# Tuning a minibinder against a ricin-type lectin domain

The target is a ricin-type beta-trefoil lectin domain from Micromonospora.

Target sequence: MTVRMGGTNWRGVLARLAATMMLVAGAAVWTASPAAAAYTFTGQFQNFATGMCLDSNSAGSIYTLPCQAGNSWQMWTVSYADKAPSGYDRVTIRNRQSGLCLDMWEFGGPQQHANPCNGGLRQLIEGYGSNWNQVSLRLNFFDTRYICVDTHGSGDAYARACNYGSFQTWRLNGR

Starting minibinder: MEKEKLIKEAKRILEQAELFLDIVEAAKRSEKSKYPATEADLEVLDEAEKILIKRLEKLIKKIEKYLKKQ

The two are predicted to dock like this:
């Protein structure tokens, strides 16, 4: 793998921005007001390609296994958070058994993971699709660039650049 | 007013930069994994970097202009 940074000194750029902001900011702290139109759904995410359901364990690993009705390790609580700039809903996705939130921190890498819910951008997932019966779970990555929860016939789950194919499309059943 | 909007914009862009760097580190960790980053994944990162740089440069200019008026 060759991950390129384009020669950009990101630490230098961020340091300049931080220093400049200290001159502007003073001591102001801003809080956002909640939006209306909240919802909460709980159900199984079944993959369109494999028919398997998103599953987890006490270590926070995320993968897929054959769907088992009533299995709380395959039950996910989807809670509306806000609207993404794309206009699609952003949600948190919490495992019913562990209480951990789906976290999009493993791009192109090992198994998808759940972590303690923290409200961070990696845990704010866009539900891209016509409705929760046909949806890709994507992380907004600068306007039109997204990474999606993906899977394989083996049952492994991981993150990939979005192609919105059947392996990246899920149905939220039992909600 | 102008200060408040500038601070809000800066916080949003800093959050985006932190997300970008987190994902870059994850992509680096993926090299020895079962599912290393693909060419398509790396293209997403390259394009995101270009967009983020432009946003940061634009923001810095706005901040510098604001400071000159103080």

All structures here were modeled, so every effect on binding is a prediction rather than a measurement.

## Step 1: Positions 15, 19, 40 and 49

The binder took four mutations: Glu15 to Gln, Leu19 to Tyr, Ala40 to Val and Glu49 to Gln. Leu19 had rested on the target's Leu121, Leu139 and Phe141, and Glu49 had hydrogen-bonded to its Trp10. The other two made only glancing contact.

With the starting design as the baseline, the set sharply lowered predicted affinity and was dropped. No reliable pose emerged. Tyrosine may have crowded leucine's hydrophobic site, but the mutations could not be judged separately.

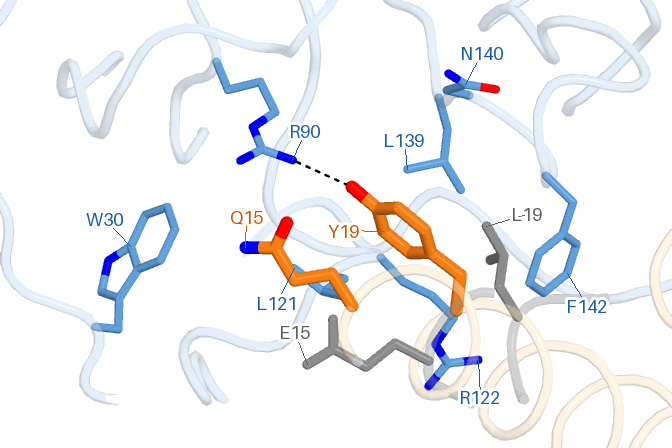
Leu19 to Tyr and Glu15 to Gln near the target's Leu121, Leu139 and Phe142, with old side chains gray, new ones orange and target residues blue. Dashes in these pictures mark polar contacts in a single prediction; the discussion ignores those that don't recur across predictions.

## Step 2: Positions 16 and 19

Next came Gln16 to Asn and Leu19 to Gln, both in the binder's first helix. Gln16 had leaned on the target's Phe142, near Leu19's hydrophobic site.

Given this pair, predicted binding dropped steeply, and the starting design stayed. The complex could not be modeled with confidence. A polar amide plausibly suited that greasy site poorly, though shortening residue 16 may also have hurt.

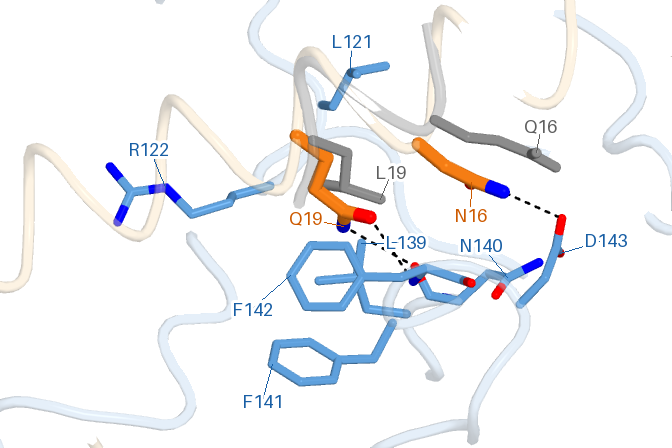
Leu19 to Gln and Gln16 to Asn beside the target's Leu121, Leu139, Phe141 and Phe142.

## Step 3: Position 36

Pro36 to Val altered the loop between the binder's helices, where proline's backbone had hydrogen-bonded to the target's Arg160.

The computed verdict was unfavorable, so proline stayed. Valine bonded to the backbone of the target's Gly108 instead, while the binder's Lys34 and Tyr35 lost hold of the target's Asp156. Proline's rigid ring probably helped keep those neighbors in place.

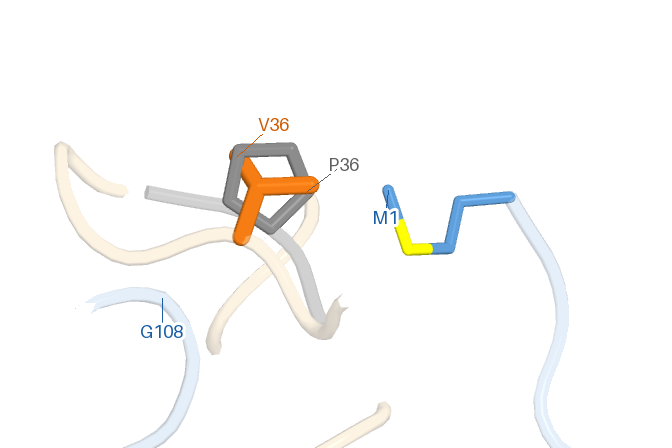
Pro36 to Val near the target's Met1 and Gly108, with the old binder overlaid on the new pose.

## Step 4: Positions 4, 19, 30 and 66

This step combined Glu4 to Pro, Leu19 to Ile, Ser30 to Asp and Tyr66 to His. Besides Leu19's hydrophobic contacts, Tyr66 had touched the target's Val24 and Ser30 had skimmed its Phe107 loop. Glu4 had no lasting partner.

If I had to sum up the prediction, it was much worse, and nothing was kept. No trustworthy pose explained why. Proline can disrupt a helix, and isoleucine branches closer to the backbone than leucine, so there were several suspects.

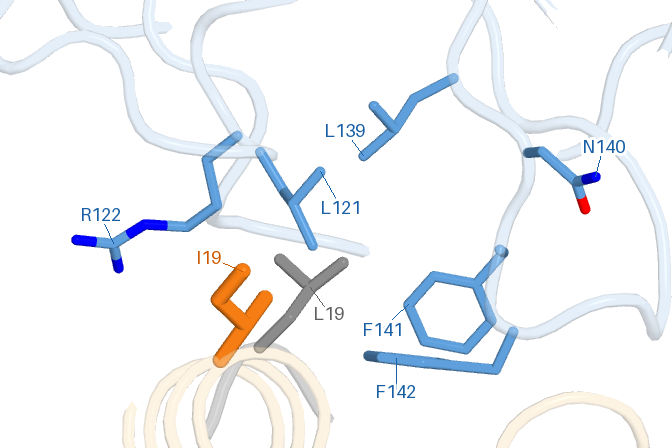
Leu19 to Ile among the target's Leu121, Arg122, Leu139 and Phe141.

## Step 5: Position 21

Leu21 to Phe changed a first-helix residue that had lain against the target's Trp10.

With this mutation, the binder was predicted to bind better, and it became the best design so far. Phe21 kept the Trp10 contact, and the binder's Arg55 gained a hydrogen bond to the backbone of the target's Phe142. A broad aromatic ring likely complemented tryptophan better than leucine had.

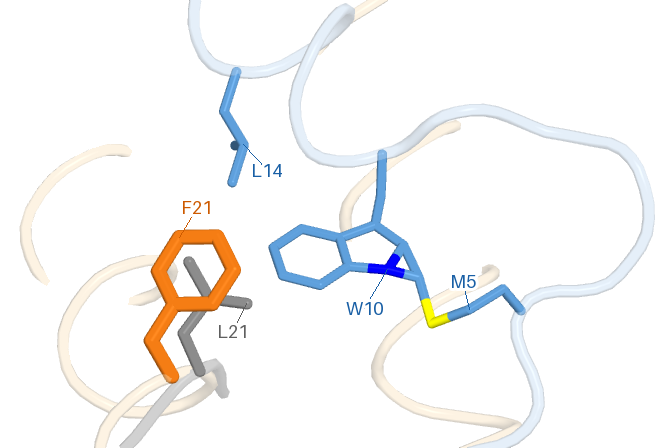
Leu21 to Phe beside the target's Met5, Trp10 and Leu14.

## Step 6: Positions 22 and 47

Asp22 to Glu and Glu47 to Tyr changed two binder acids that had formed salt bridges with the target's Arg122 and Arg145, respectively.

Against the best design so far, the pair lost heavily on predicted binding and was discarded. The pose shifted and both bridges vanished. Glu22 bonded to the backbone of the target's Leu121 and Arg122, while Tyr47 only grazed its Thr144. Side-chain reach apparently mattered as well as charge.

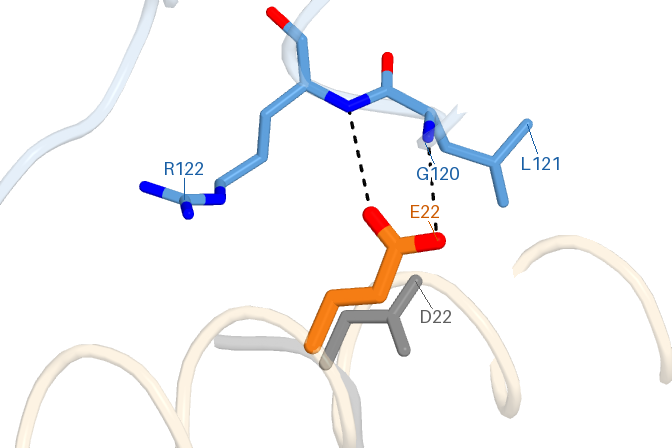
Asp22 to Glu near the target's Gly120, Leu121 and Arg122, with the old binder overlaid on the new pose.

## Step 7: Positions 22, 28, 36 and 38

Asp22 to Glu was joined by Lys28 to Ser, Pro36 to Val and Thr38 to Ile. Asp22 had paired with the target's Arg122, Pro36 and Thr38 had met its Arg160, and Lys28 had no stable contact.

Relative to the best design so far, expected affinity fell a long way, and the set was rejected. The pose was too uncertain to interpret, although Val36 had already been unfavorable alone.

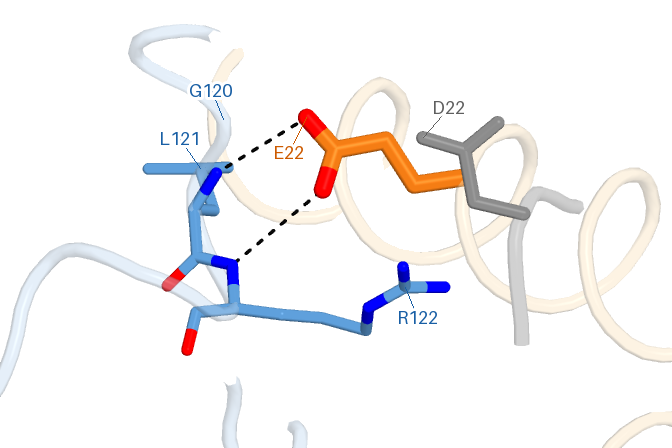
Asp22 to Glu alongside the target's Gly120, Leu121 and Arg122.

## Step 8: Positions 20, 29, 55 and 56

The mutations were Phe20 to Trp, Arg29 to Met, Arg55 to Phe and Leu56 to Glu. Phe20 and Leu56 had touched the target's Phe142 and Val13, respectively, while Arg29 and Arg55 had paired with its Glu106 and Asp143.

Modeled binding dropped sharply, and none was kept. Trp20 reached the target's Met5 and Trp10, and Glu56 paired with its Arg16, but Met29 and Phe55 found no firm partners. Losing the arginines' salt bridges may have outweighed those gains.

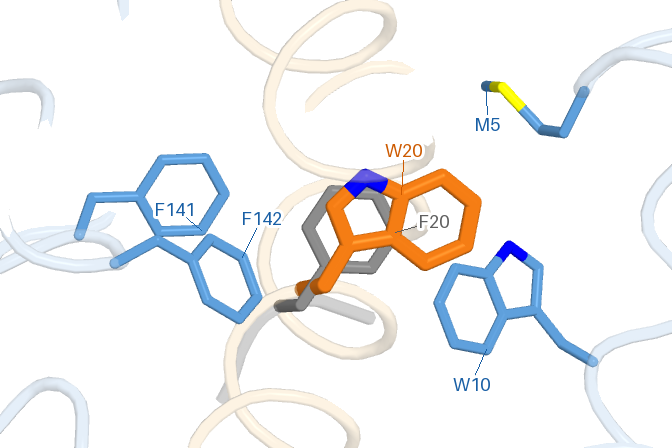
Phe20 to Trp among the target's Met5, Trp10, Phe141 and Phe142.

## Step 9: Positions 3 and 35

Lys3 to Arg came with Tyr35 to Leu. Lys3 had brushed the target's Val24 and Gly26. Tyr35 had lain along its Gly108 to Pro110 loop and Tyr158, hydrogen-bonding to Ser154, Asp156 and Arg160.

The predicted effect was favorable, and both were carried forward. Arg3 hydrogen-bonded to the backbone of the target's Val24 and Ala25. Leu35 gave up tyrosine's polar contacts but bonded backbone to backbone with the target's Gly109 and still touched Pro110 and Tyr158. Either new backbone attachment could have helped.

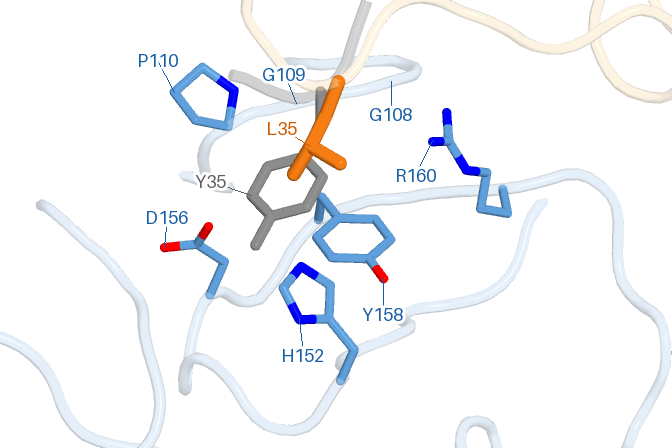
Tyr35 to Leu near the target's Gly109, Pro110, Asp156 and Tyr158.

## Step 10: Positions 8, 20, 40 and 41

This step made Lys8 to Val, Phe20 to Val, Ala40 to Arg and Asp41 to Arg. Lys8 had touched the target's Trp30, and Phe20 had spanned its Met5, Trp10, Phe141 and Phe142. Ala40 had grazed the target's Ala161, and Asp41 had paired with its Arg160.

In short, the prediction was far worse, and the set was dropped. The pose moved, Val20 retained only the target's Phe142, and the Arg160 bridge disappeared. Lost hydrophobic bulk and new positive charges near a target arginine were both plausible causes.

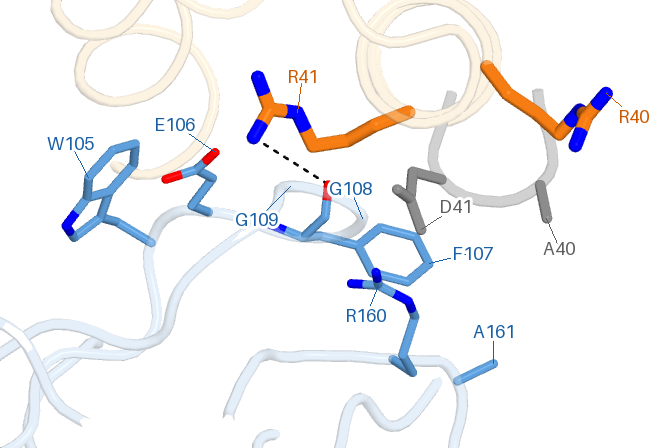
Asp41 to Arg and Ala40 to Arg near the target's Phe107, Arg160 and Ala161.

## Step 11: Positions 21, 23, 35 and 49

Phe21 to Ile, Ile23 to Phe, Leu35 to His and Glu49 to Asp came together. Phe21 and Glu49 had contacted the target's Met5 and Trp10, Ile23 its Phe107, Phe141 and Ile147, and Leu35 its Gly109, Pro110 and Tyr158.

So altered, the binder was expected to bind worse, and the mutations were set aside. Phe23 and His35 gained partners and Asp49 still bonded to the target's Trp10, but Ile21 scarcely reached that ring. This fitted a preference for an aromatic at 21 without proving it.

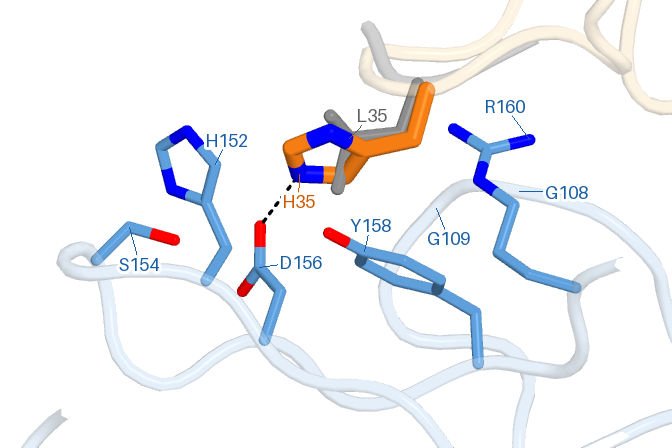
Leu35 to His beside the target's Gly109, His152, Asp156 and Tyr158.

## Step 12: Positions 35 and 39

Leu35 to Lys was paired with Glu39 to Thr. Leu35 had nestled against the target's Gly109, Pro110 and Tyr158, and Glu39 against its Met1.

The pair trailed the best design so far by a wide margin in predicted binding and was not kept. Lys35 merely skimmed the target's Glu106 and Phe107, and Thr39 hardly met Met1. A flexible, charged side chain probably anchored the binder's loop poorly.

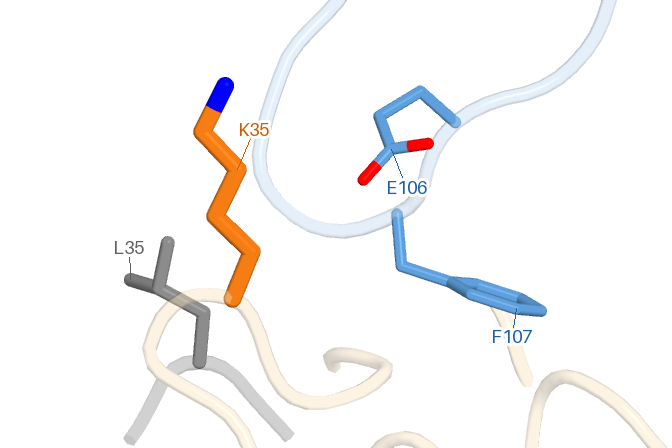
Leu35 to Lys near the target's Glu106 and Phe107, with the old binder overlaid on the new pose.

## Step 13: Position 35

Leu35 to Tyr restored the original residue, replacing a leucine whose backbone had bonded to the target's Gly109.

Compared with the best design so far, this lowered predicted affinity, so leucine stayed. Tyrosine recovered hydrogen bonds to the target's Ser154 and Asp156 but lacked the Gly109 bond. In this background, the backbone link seemed to be worth more.

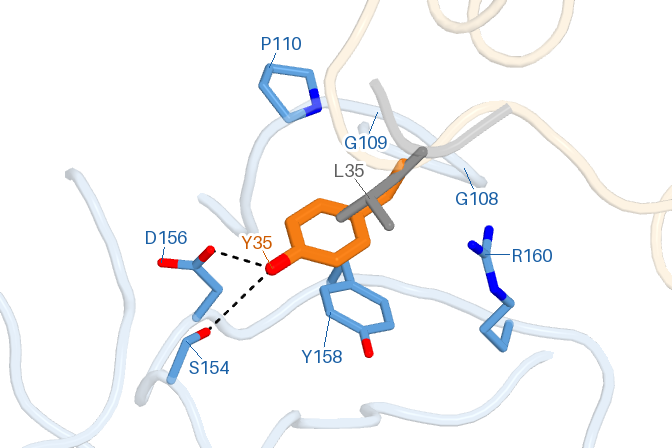
Leu35 to Tyr among the target's Gly109, Ser154, Asp156 and Tyr158.

## Step 14: Position 26

Ala26 to Ser added a hydroxyl where the binder's first helix had pressed against the target's Glu106 and Phe107.

Computed binding fell steeply, and alanine was retained. Ser26 hydrogen-bonded to the backbone of the target's Trp105 and Phe107, but the binder's Ser33 and Leu35 lost their bonds to the target's Gly109. Satisfying the hydroxyl may have disturbed the fit along that loop.

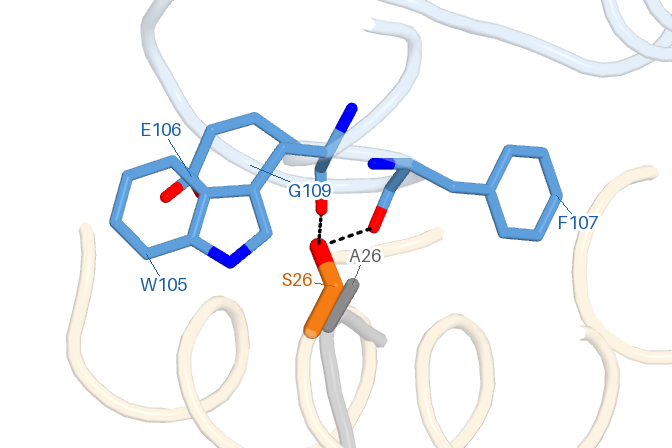
Ala26 to Ser beside the target's Trp105, Glu106, Phe107 and Gly109.

## Step 15: Positions 10, 19, 35 and 53

This step combined Ala10 to Leu, Leu19 to Met, Leu35 to Tyr and Ile53 to Leu. On the target, Ala10 had touched Met21, Leu19 the Leu121 and Phe141 patch, Leu35 the Gly109 loop, and Ile53 Thr8 and Trp10.

The modeled effect was favorable, and all four entered the best design so far. Met19 preserved leucine's contacts, Leu53 met the target's Trp10 and Val13, and Leu10 made little contact. Tyr35 bonded to the target's Asp156 and, this time, to its Gly108 backbone. Since tyrosine alone had been unfavorable, its companions likely compensated or changed its fit, though none could be singled out.

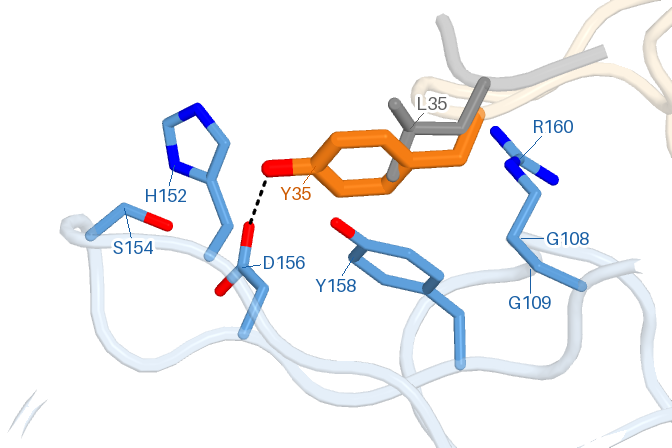
Leu35 to Tyr near the target's Gly108, Asp156, Tyr158 and Arg160.

## Step 16: Position 15

Glu15 to Asp shortened a first-helix residue that had only grazed the target's Leu121.

In a word, the prediction was worse, so glutamate stayed. Asp15 grazed the same residue, leaving no local explanation, although the binder's distant Ser30 and Glu31 lost contacts. Aspartate's weaker preference for helices may have contributed.

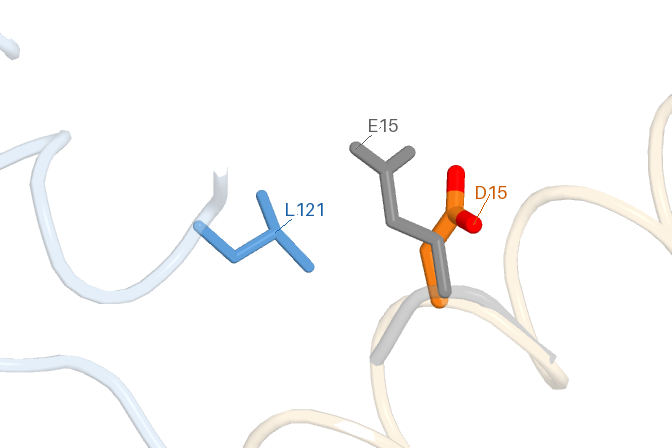
Glu15 to Asp beside the target's Leu121.

## Step 17: Positions 11, 15, 19 and 30

The mutations were Lys11 to Val, Glu15 to Val, Met19 to His and Ser30 to Met. Lys11 and Glu15 had made marginal contact, Met19 had spanned the target's Leu121, Arg122, Leu139 and Phe141, and Ser30 had touched its Phe107.

With these changes, the binder was predicted to bind much worse, and they were discarded. His19 left its patch for the target's Phe142, the valines had no steady partners, and Met30 added Gly108. Vacating the hydrophobic patch was a likely cost.

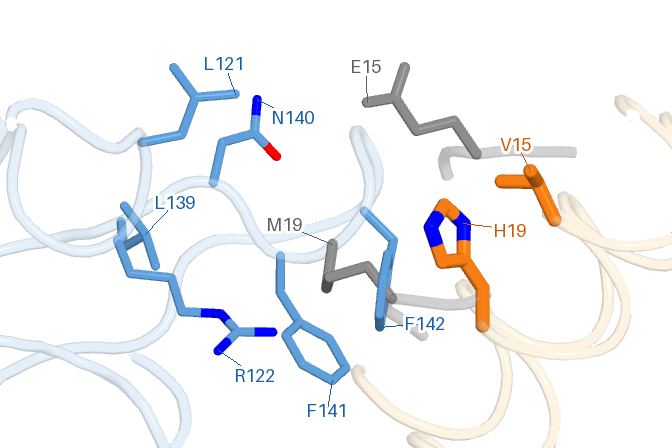
Met19 to His and Glu15 to Val near the target's Leu121, Leu139, Phe141 and Phe142.

## Step 18: Positions 23, 29, 35 and 46

Ile23 to Phe came with Arg29 to Lys, Tyr35 to His and Asp46 to Lys. Ile23 had sat among the target's Trp105, Phe107, Leu139 and Phe141. Arg29, Tyr35 and Asp46 had engaged its Glu106, Asp156 and Arg4, respectively.

Against the best design so far, the set lost badly on predicted binding and was rejected. Phe23 broadened its contacts and His35 still bonded to the target's Asp156, but neither lysine held a partner. The broken salt bridges probably mattered, and Lys46 also put a like charge near the target's Arg4.

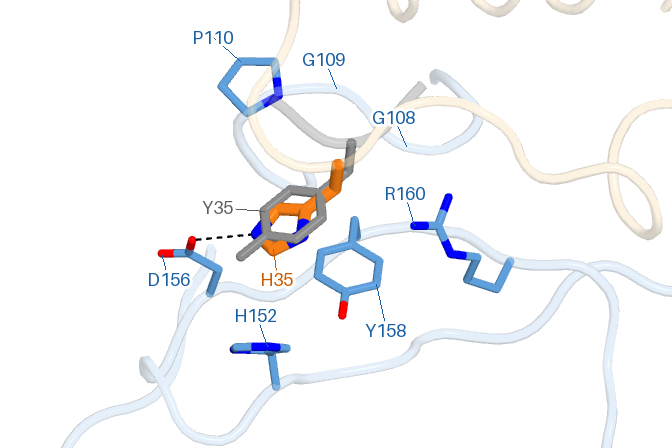
Tyr35 to His beside the target's Gly109, His152, Asp156 and Tyr158.

## What this target wants

The best design overall came from step 15: MEREKLIKELKRILEQAEMFFDIVEAAKRSEKSKYPATEADLEVLDEAEKILLKRLEKLIKKIEKYLKKQ

It carried Lys3 to Arg, Ala10 to Leu, Leu19 to Met, Leu21 to Phe and Ile53 to Leu, with Tyr35 restored. Its interface was modeled confidently, and its predicted binding far exceeded the starting design's.

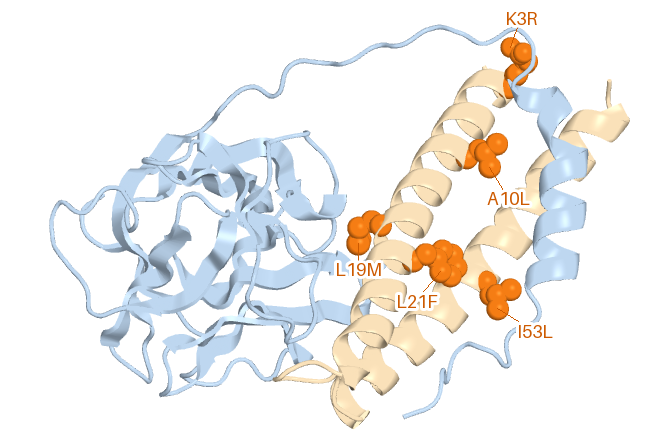
The final complex, with the target pale blue, the binder pale orange and side chains that differ from the start as orange spheres.

The predictions favored a hydrophobic center, with the binder's Met19, Phe20, Ile23, Leu45 and Leu52 covering the surface around the target's Phe107, Leu139, Phe141 and Phe142. Binder position 19 fared well with leucine or methionine, while tyrosine, glutamine, isoleucine and histidine appeared only in unfavorable combinations. An aromatic at 21, against the target's Trp10, gave a gain by itself.

Around that center, the models favored keeping the binder's Asp22, Asp41, Asp46 and Glu47 opposite the target's Arg122, Arg160, Arg4 and Arg145, and the binder's Arg29 and Arg55 opposite the target's Glu106 and Asp143. That evidence came from grouped mutations.

Near the target's Phe107 loop, the predictions preferred a small, nonpolar Ala26, a rigid Pro36, and leucine or tyrosine at 35, depending on context. They argued against serine at 26, valine at 36, aspartate at 15, and reversing charges or trading established salt bridges for extra packing.